Antibody variants against a HEPN domain-containing protein

The target is a HEPN domain-containing protein from Halobacteria: MDNSSIEDTLDAVLAEFRIGSGRPETGLEVDDPALLQLRKSCRMLETVRSLQKQNGYYTVIIEASFASIERSIQFYLRENGYIRDGEFVDHRKVYELGENAALYGTDFKEKLVQLWENNRSRTYYREGVGTEENARLMVDLAEQIHRHILQLASRSHECICSGD

The starting antibody Fv, numbered sequentially along each chain: VH: QVQLVQSGAEVKKPGASVKVSCKASGYTFDDYIMHWVRQAPGQGLEWMGRISPGTGHTKYAPRLQDRVTMTRDTSTSTVYMELSSLRSEDTAVYYCARIDFKPTLQNYWGQGTTVTVSS VL: DVVMTQSPLSLPVTLGQPASISCKSSQSLLNLSGRSPLNWFQQRPGQSPRRLIYEASKRDSGVPDRFSGSGSGTDFTLKISRVEAEDVGVYYCMQFTNPRVTFGQGTRLEIK

Predicted complex (target, then binder):
């Protein structure tokens, strides 16, 4: 058997994801799959706020903001029974279900889809570089969506965003 | 054509339970949330709860959550609403309804099931 | 829960005259796109409810243009520009911005 040390590490990573030997992240120890999505979104927002205090990191801030937006929408969808516990749903379907749940209208849904596709195109096909203004606007959007969804679901008290 | 057909009228005594059925046809049963709404004689509409047939996920009105159970049978495209510990105040017409907000979707209501609770 | 409050609860109107019904919610109904998923239903005597207005202001298919809805956020109004005999019934507002659907108490419209 001829394994590299990188392959050994890959095997260890795969094994650990199967086993889950350590303690869960503080604040994410919840049995409710919908609430888990909400709290993951909170952690992403906390991270981007911390990074905003430093110069740079705009690409990472943008990506974490995208992840926060999707987690917030998935929270709402799972809370309302649009997505089965443990079910994978791709990005476009998430945005379509958000419209079905009256979370937004068709034009808003189409803009979210375009935003995700443009980010993937920039990352995948081109050497796009996030600007400070791109990052600032993405964080503003992610925070507004998160806060508004919490209000719609009457769950503002469940937020663990430390930068309150 | 979308149809929601409910089970027939019921007469019950206080303290009993009632289980009302709603058979759906004309659409993909698993894809749409089903609501239950009741209306006491001369009174307004009261939302009781809803079920997602695809997931089995339920949400109930807080006033009723201790007494109401909603289930479904995907093989017969049927949802059920069971209300226990019946009181005279539970006398009402009970509707199942597919309530949607999208402009291209219509709202569909069952014909209603009269439940009478009398001593 | 979101409480929906209608006024008036009883609305006698002379044929051919306008009617106005108010609906207020205990919290904002604005969704992410700035729209309010607030419906108006009409229930004629002995019938199931019929949707008249969706998204606060949009008429459902087949609804006469004498019916109009307005409002956003917390305050909503249904107007009938000229009441006709077939408009007799109970009118309900309903919100769908919370995992739980809630109805107003209903407004009984009657001809004087």
């Amino acid at each position: 058997m001829d394994n590299s040390s990188i392959e050994d590490t890959l095997d260890a990573v795969l094994a650990e994801f199967r086993i889950g030997s350590g303690r869960p992240e503080t604040g994410l120890e919840v049995d409710d799959p919908a609430l888990l999505q909400l709290r993951k979104s909170c952690r992403m927002l906390e991270t981007v706020r911390s990074l905003q205090k430093q110069n740079g990191y705009y690409t990472v801030i943008i990506e974490a903001s995208f992840a926060s937006i999707e987690r917030s929408i998935q929270f709402y969808l799972r809370e309302n029974g649009y997505i089965r516990d443990g079910e994978f749903v791709d990005h476009r379907k998430v945005y379509e279900l958000g419209e079905n749940a009256a979370l937004y209208g068709t034009d808003f849904k189409e803009k979210l889809v375009q935003l995700w596709e443009n980010n993937r195109s920039r990352t995948y096909y081109r050497e796009g570089v996030g600007t400070e203004e791109n990052a600032r606007l993405m964080v503003d959007l992610a925070e507004q969506i998160h806060r508004h969804i919490l209000q719609l679901a009457s769950r503002s008290h469940e937020c663990i965003c430390s930068g309150d | 054509q979308v149809q929601l057909v409910q089970s027939g009228a019921e007469v019950k005594k206080p303290g009993a339970s009632v289980k009302v059925s709603c058979k759906a046809s004309g659409y993909t049963f698993d894809d749409y949330i089903m609501h239950w709404v009741r209306q006491a004689p001369g009174q307004g509409l009261e939302w009781m709860g809803r079920i997602s047939p695809g997931t089995g996920h339920t949400k109930y009105a807080p006033r009723l959550q201790d007494r109401v159970t909603m289930t479904r049978d995907t093989s017969t495209s049927t949802v059920y609403m069971e209300l226990s510990s019946l009181r005279s105040e539970d006398t009402a017409v009970y509707y199942c309804a597919r309530i949607d907000f999208k402009p291209t979707l219509q709202n569909y209501w069952g014909q209603g099931t009269t439940v009478t609770v009398s001593s | 829960d979101v409480v929906m409050t209608q006024s008036p609860l009883s609305l006698p109107v002379t044929l051919g005259q306008p009617a106005s019904i108010s609906c207020k919610s205990s919290q904002s109904l604005l969704n992410l796109s700035g729209r309010s998923p607030l419906n108006w239903f009409q229930q004629r005597p002995g019938q199931s409810p019929r949707r008249l207005i969706y998204e606060a202001s949009k008429r459902d298919s087949g609804v006469p243009d004498r019916f109009s809805g307005s409002g956003s956020g917390t305050d909503f109004t249904l107007k009938i520009s000229r009441v006709e005999a077939e408009d007799v019934g109970v009118y309900y507002c309903m919100q769908f911005t919370n995992p739980r659907v809630t109805f107003g108490q209903g407004t009984r419209l009657e001809i004087k």

All structures and binding changes described here are computational predictions, not experimental observations.

1. Problem: What does light-chain S33D do? Solution: The calculation has no real preference, so the start remains the baseline. The starting antibody has no reliably predicted pose. In the variant, Asp33 in CDR-L1 rests against target Tyr104 and Phe108 and hydrogen-bonds to the Gly105 backbone, but these contacts bring no clear advantage.

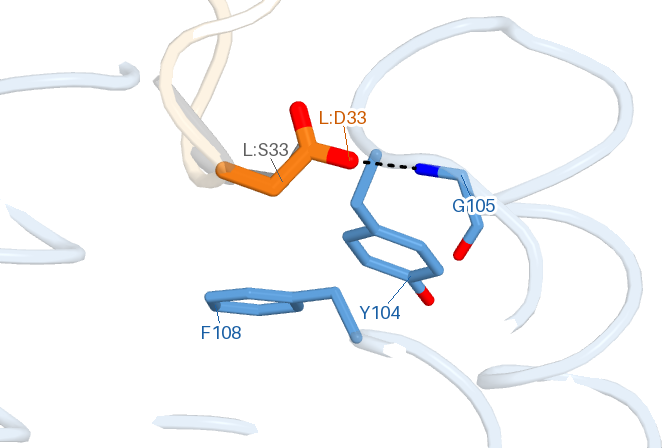
Light-chain S33D beside target Tyr104, Gly105 and Phe108, with the old side chain gray, the new one orange and the target blue. Throughout, dashed lines are the polar contacts of just the one model drawn; the text goes by what most predictions agree on, which may be fewer bonds.

2. Problem: How do heavy-chain I33Y and light-chain L30M fare? Solution: The pair is disfavored by the calculation and dropped. It puts an aromatic ring in CDR-H1 and a more flexible side chain in CDR-L1. Neither antibody is placed reliably, so contacts cannot explain the result.

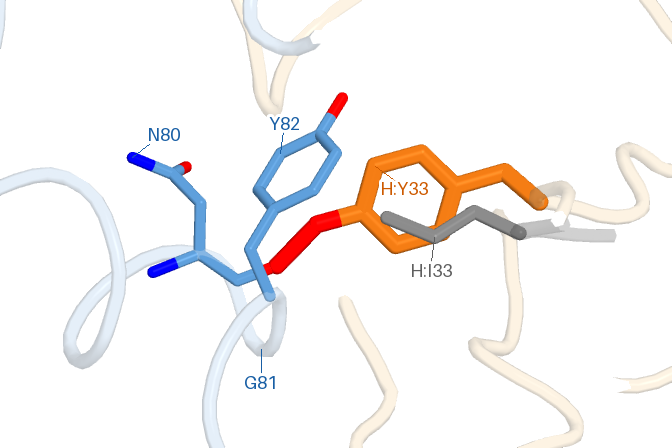
Heavy-chain I33Y with target Asn80, Gly81 and Tyr82.

3. Problem: What about heavy-chain S52R? Solution: The calculation disfavors it, and serine stays. A small polar residue in CDR-H2 becomes long and positively charged, but with both poses uncertain, the cause is unclear.

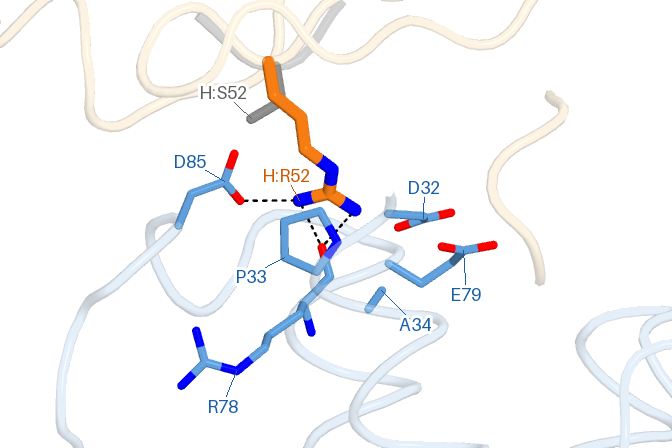
Heavy-chain S52R with target Arg78, Glu79 and Asp85, the old binder overlaid on the new pose.

4. Problem: What follows from heavy-chain K102G with light-chain P99Y? Solution: This variant is disfavored and set aside. CDR-H3 loses a charge and CDR-L3 loses a rigid proline. Both loops might loosen, though there is no dependable pose to support that idea.

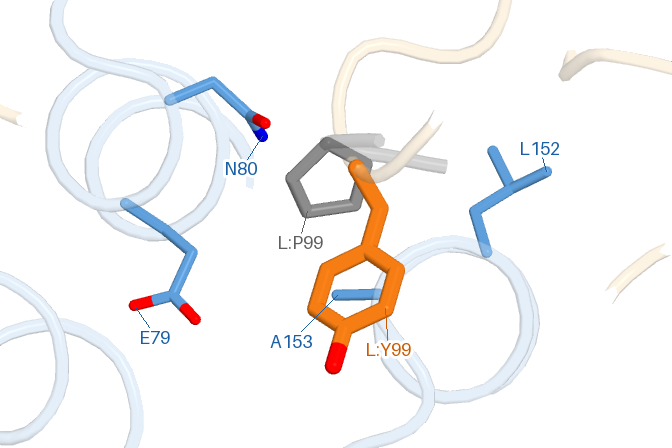
Light-chain P99Y with target Glu79, Asn80, Leu152 and Ala153.

5. Problem: How does heavy-chain T55K do alongside light-chain N98I and P99T? Solution: The calculation disfavors the trio, leaving the baseline unchanged. CDR-H2 gains a charge, while CDR-L3 trades an amide and a proline for branched side chains. The pose remains too uncertain to show why.

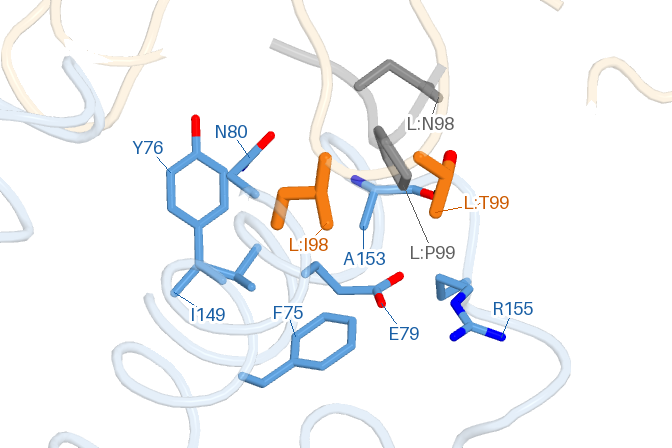
Light-chain N98I and P99T with target Tyr76, Asn80 and Ala153, the old binder overlaid on the new pose.

6. Problem: What comes of heavy-chain G54Y and F101Y? Solution: The pair is favored by the calculation and becomes the baseline, now with a well-defined pose. In CDR-H2, Tyr54 lies against target Tyr82, Arg84 and Glu87, hydrogen-bonding to Glu87 and, through its own backbone, to Arg84. In CDR-H3, Tyr101 only grazes target Asn100, Ala101 and Ala102. Tyr54 supplies a broad surface that glycine lacks and may contribute more, but neither mutation is tested alone.

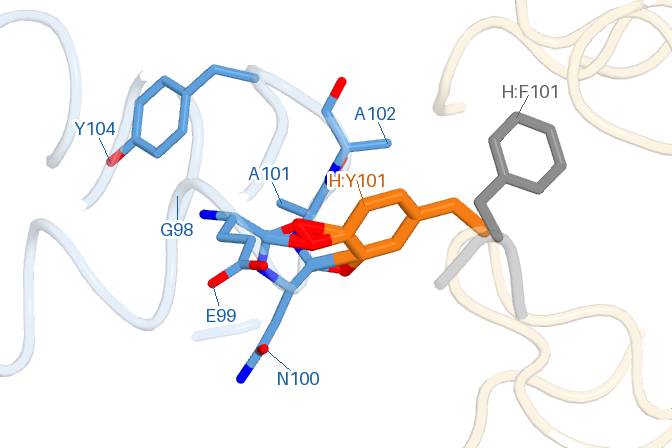
Heavy-chain F101Y with target Asn100, Ala101 and Ala102.

7. Problem: What is the effect of heavy-chain T55N? Solution: It is strongly disfavored, so threonine stays. Thr55 in CDR-H2 hydrogen-bonds to the backbone of target Gly81 and fits against Gly81 and Arg84. With asparagine, the antibody can no longer be placed reliably. Threonine's compact, branched shape probably suits this target loop in a way that polarity alone cannot.

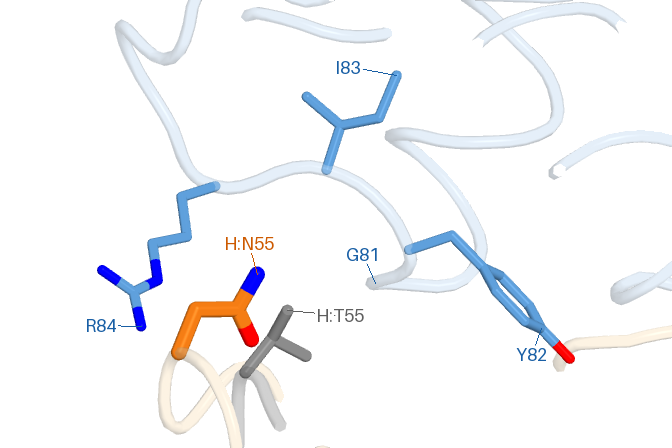
Heavy-chain T55N with target Gly81 through Arg84.

8. Problem: How does heavy-chain S52H compare? Solution: The calculation favors it, and it joins the baseline. Ser52 touches target Gly81 and hydrogen-bonds to its backbone. Histidine gives up that bond but reaches both Gly81 and Tyr82, and heavy-chain Ile33 also comes against target Tyr82. The added packing from a compact ring appears to outweigh the lost bond.

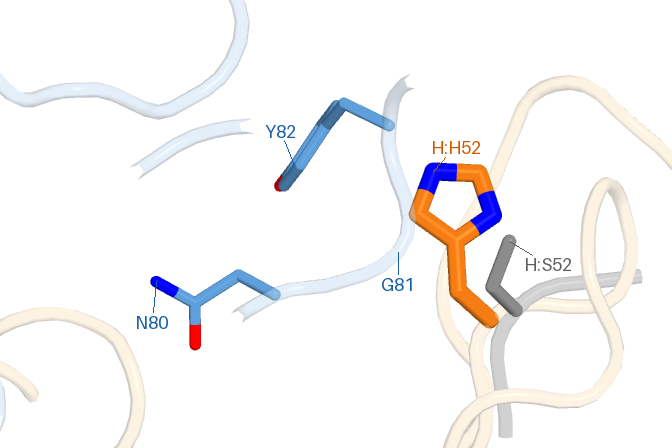
Heavy-chain S52H with target Asn80, Gly81 and Tyr82.

9. Problem: What happens with heavy-chain H52P and Y101T? Solution: The combination is strongly disfavored and discarded. In the baseline, His52 meets target Gly81 and Tyr82, while Tyr101 brushes target Tyr82, Ala101 and Ala102. The variant loses both aromatic rings and any reliable pose. Proline may distort CDR-H2, but its share of the damage is unknown.

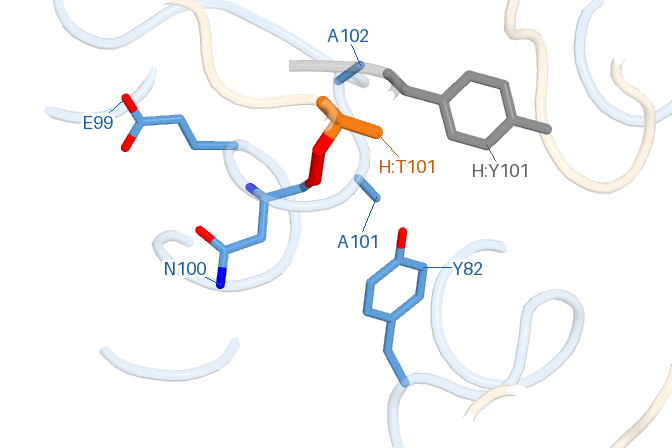
Heavy-chain Y101T with target Tyr82, Ala101 and Ala102.

10. Problem: Where does heavy-chain Y101F with light-chain N98G rank? Solution: It is disfavored, and the baseline holds. Asn98 in CDR-L3 hydrogen-bonds with target Tyr76, Tyr82 and the Ala101 backbone, whereas glycine merely skims Tyr76. Heavy-chain Tyr54 also loses its packing against target Tyr82. Phe101 settles on target Ala102 and contacts form elsewhere, but these gains apparently fall short of the losses.

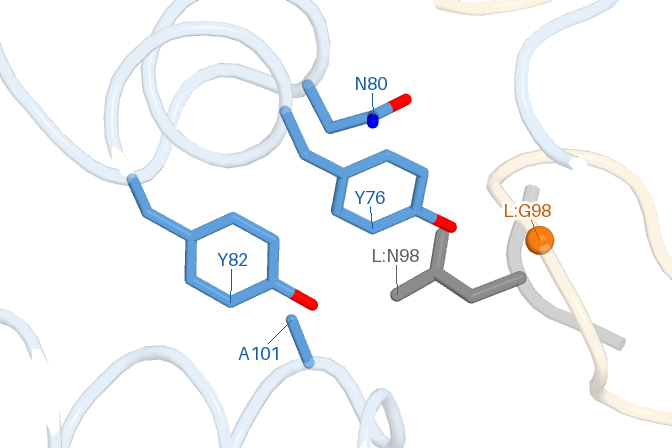
Light-chain N98G with target Tyr76, Asn80, Tyr82 and Ala101.

11. Problem: What if heavy-chain Y101F is paired with light-chain S33D? Solution: The calculation disfavors this pair too, and neither is kept. Phe101 again meets target Ala102. Asp33 retains serine's bond to the target Gly105 backbone and adds contact with Tyr104 and Phe108, while light-chain Asn98 loses its packing against target Tyr76. The shared Y101F mutation may contribute to both setbacks, although its own contacts do not show why.

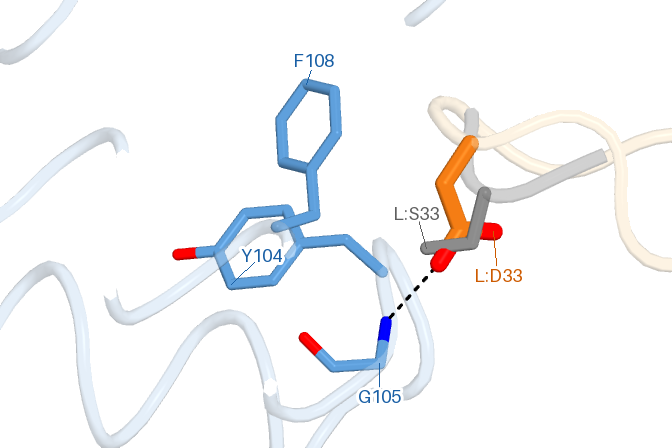
Light-chain S33D with target Tyr104, Gly105 and Phe108.

12. Problem: What does heavy-chain D100G change? Solution: It is disfavored, so aspartate remains. Asp100 in CDR-H3 only brushes target Asn100, and glycine makes no lasting contact. Despite some new contacts elsewhere, heavy-chain Lys59 loses its salt bridge to target Glu79, and heavy-chain Tyr54 its packing against target Tyr82. Aspartate may therefore act indirectly, by holding the loop in shape.

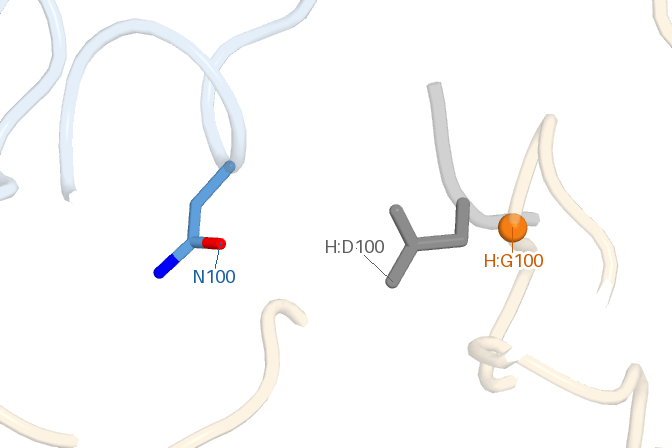
Heavy-chain D100G with target Asn100.

13. Problem: How do light-chain P37L, T97V and P99Q perform together? Solution: Favored by the calculation, all three enter the baseline. In CDR-L3, Gln99 keeps proline's contact with target Asn80 and adds a hydrogen bond to the Ala101 backbone. Val97, like threonine, lies against target Leu152, plausibly a better hydrophobic match. Leu37 in CDR-L1 just reaches target Ala102, where proline has no steady contact. Nearby bonds rearrange, with heavy-chain Lys59 exchanging its salt bridge to target Glu79 for a hydrogen bond to Asn80. No single mutation can take the credit.

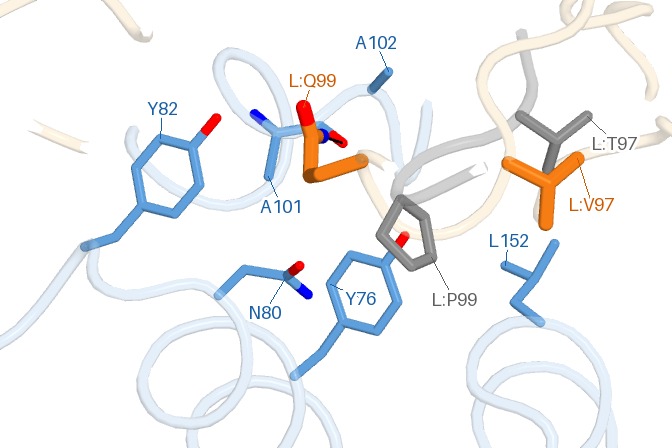
Light-chain P99Q and T97V with target Asn80, Ala101 and Leu152.

14. Problem: What results from heavy-chain H52S and H57N plus light-chain Q27N? Solution: The calculation rates them about level with the baseline, which stays. Ser52 regains its bond to the target Gly81 backbone but loses Tyr82. Asn57, also in CDR-H2, still touches target Gly81 but lacks histidine's contact with Asn80 and its bond to the Glu79 backbone. Position 27 in CDR-L1 has no steady contact either way. The contacts do not explain why these losses are tolerated.

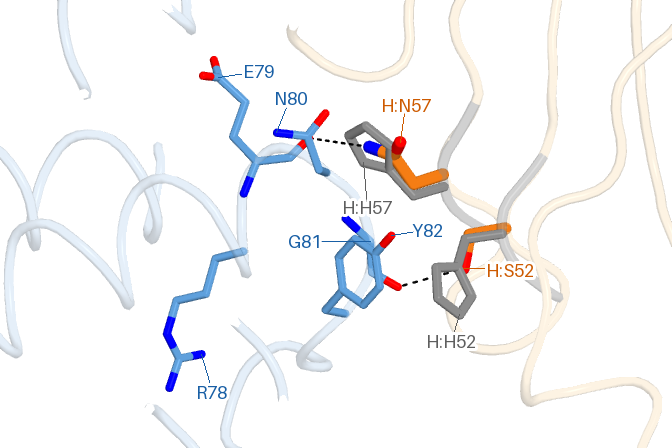
Heavy-chain H57N and H52S with target Glu79 through Tyr82.

15. Problem: How does heavy-chain R50N fare with light-chain L32P and S33L? Solution: The variant is strongly disfavored and dropped. Arg50 in CDR-H2 hydrogen-bonds to the side chain and backbone of target Asn80, while the shorter asparagine makes no stable contact. Leu32 in CDR-L1 nestles among target Leu103, Tyr104, Phe108, Ile145, His148 and Ile149, bonding backbone to backbone with Leu103. Proline, which lacks a backbone NH, keeps only the His148 contact. Leu33 covers part of that patch but loses serine's bond to target Gly105. Any of these losses could contribute.

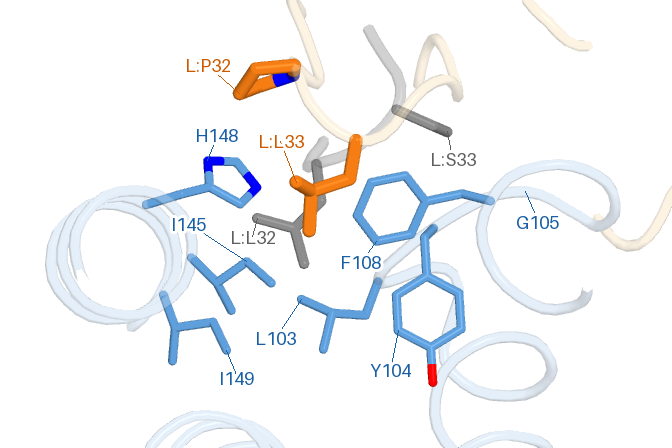
Light-chain S33L and L32P with target Leu103, Tyr104, Phe108 and His148.

The best design carries heavy-chain S52H, G54Y and F101Y with light-chain P37L, T97V and P99Q. The calculation strongly favors it over the start and predicts its interface with confidence.

Its sequence is: VH: QVQLVQSGAEVKKPGASVKVSCKASGYTFDDYIMHWVRQAPGQGLEWMGRIHPYTGHTKYAPRLQDRVTMTRDTSTSTVYMELSSLRSEDTAVYYCARIDYKPTLQNYWGQGTTVTVSS VL: DVVMTQSPLSLPVTLGQPASISCKSSQSLLNLSGRSLLNWFQQRPGQSPRRLIYEASKRDSGVPDRFSGSGSGTDFTLKISRVEAEDVGVYYCMQFVNQRVTFGQGTRLEIK

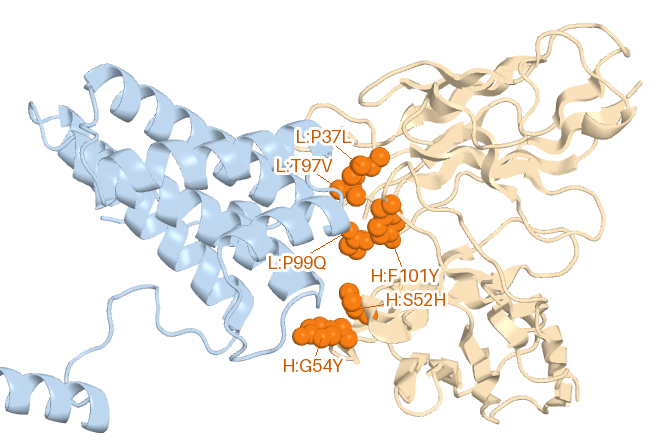
The final complex, with the target pale blue, the binder pale orange and side chains that differ from the start as orange spheres.

The predictions favor a binder that grips the target's Asn80 to Glu87 stretch with CDR-H2. On the heavy chain, that means threonine at 55, tyrosine at 54 and a long hydrogen-bond donor such as arginine at 50. Histidine is preferred at 52, though serine is tolerated in one combination. In CDR-H3, Asp100 and Tyr101 appear worth keeping despite their modest contacts.

On the light chain, the favored design fills the target's hydrophobic patch around Leu103 and Phe108 with Leu32, sets nonpolar Val97 against target Leu152, and uses amides at 98 and 99 for hydrogen bonds. Apart from heavy-chain positions 52, 55 and 100, these preferences rest on grouped mutations and modelled contacts.

The predictions argue against asparagine at heavy-chain 55, glycine at heavy-chain 100 and, at least in the starting antibody, arginine at heavy-chain 52. They also strongly disfavor the combinations that put proline at heavy-chain 52 or light-chain 32.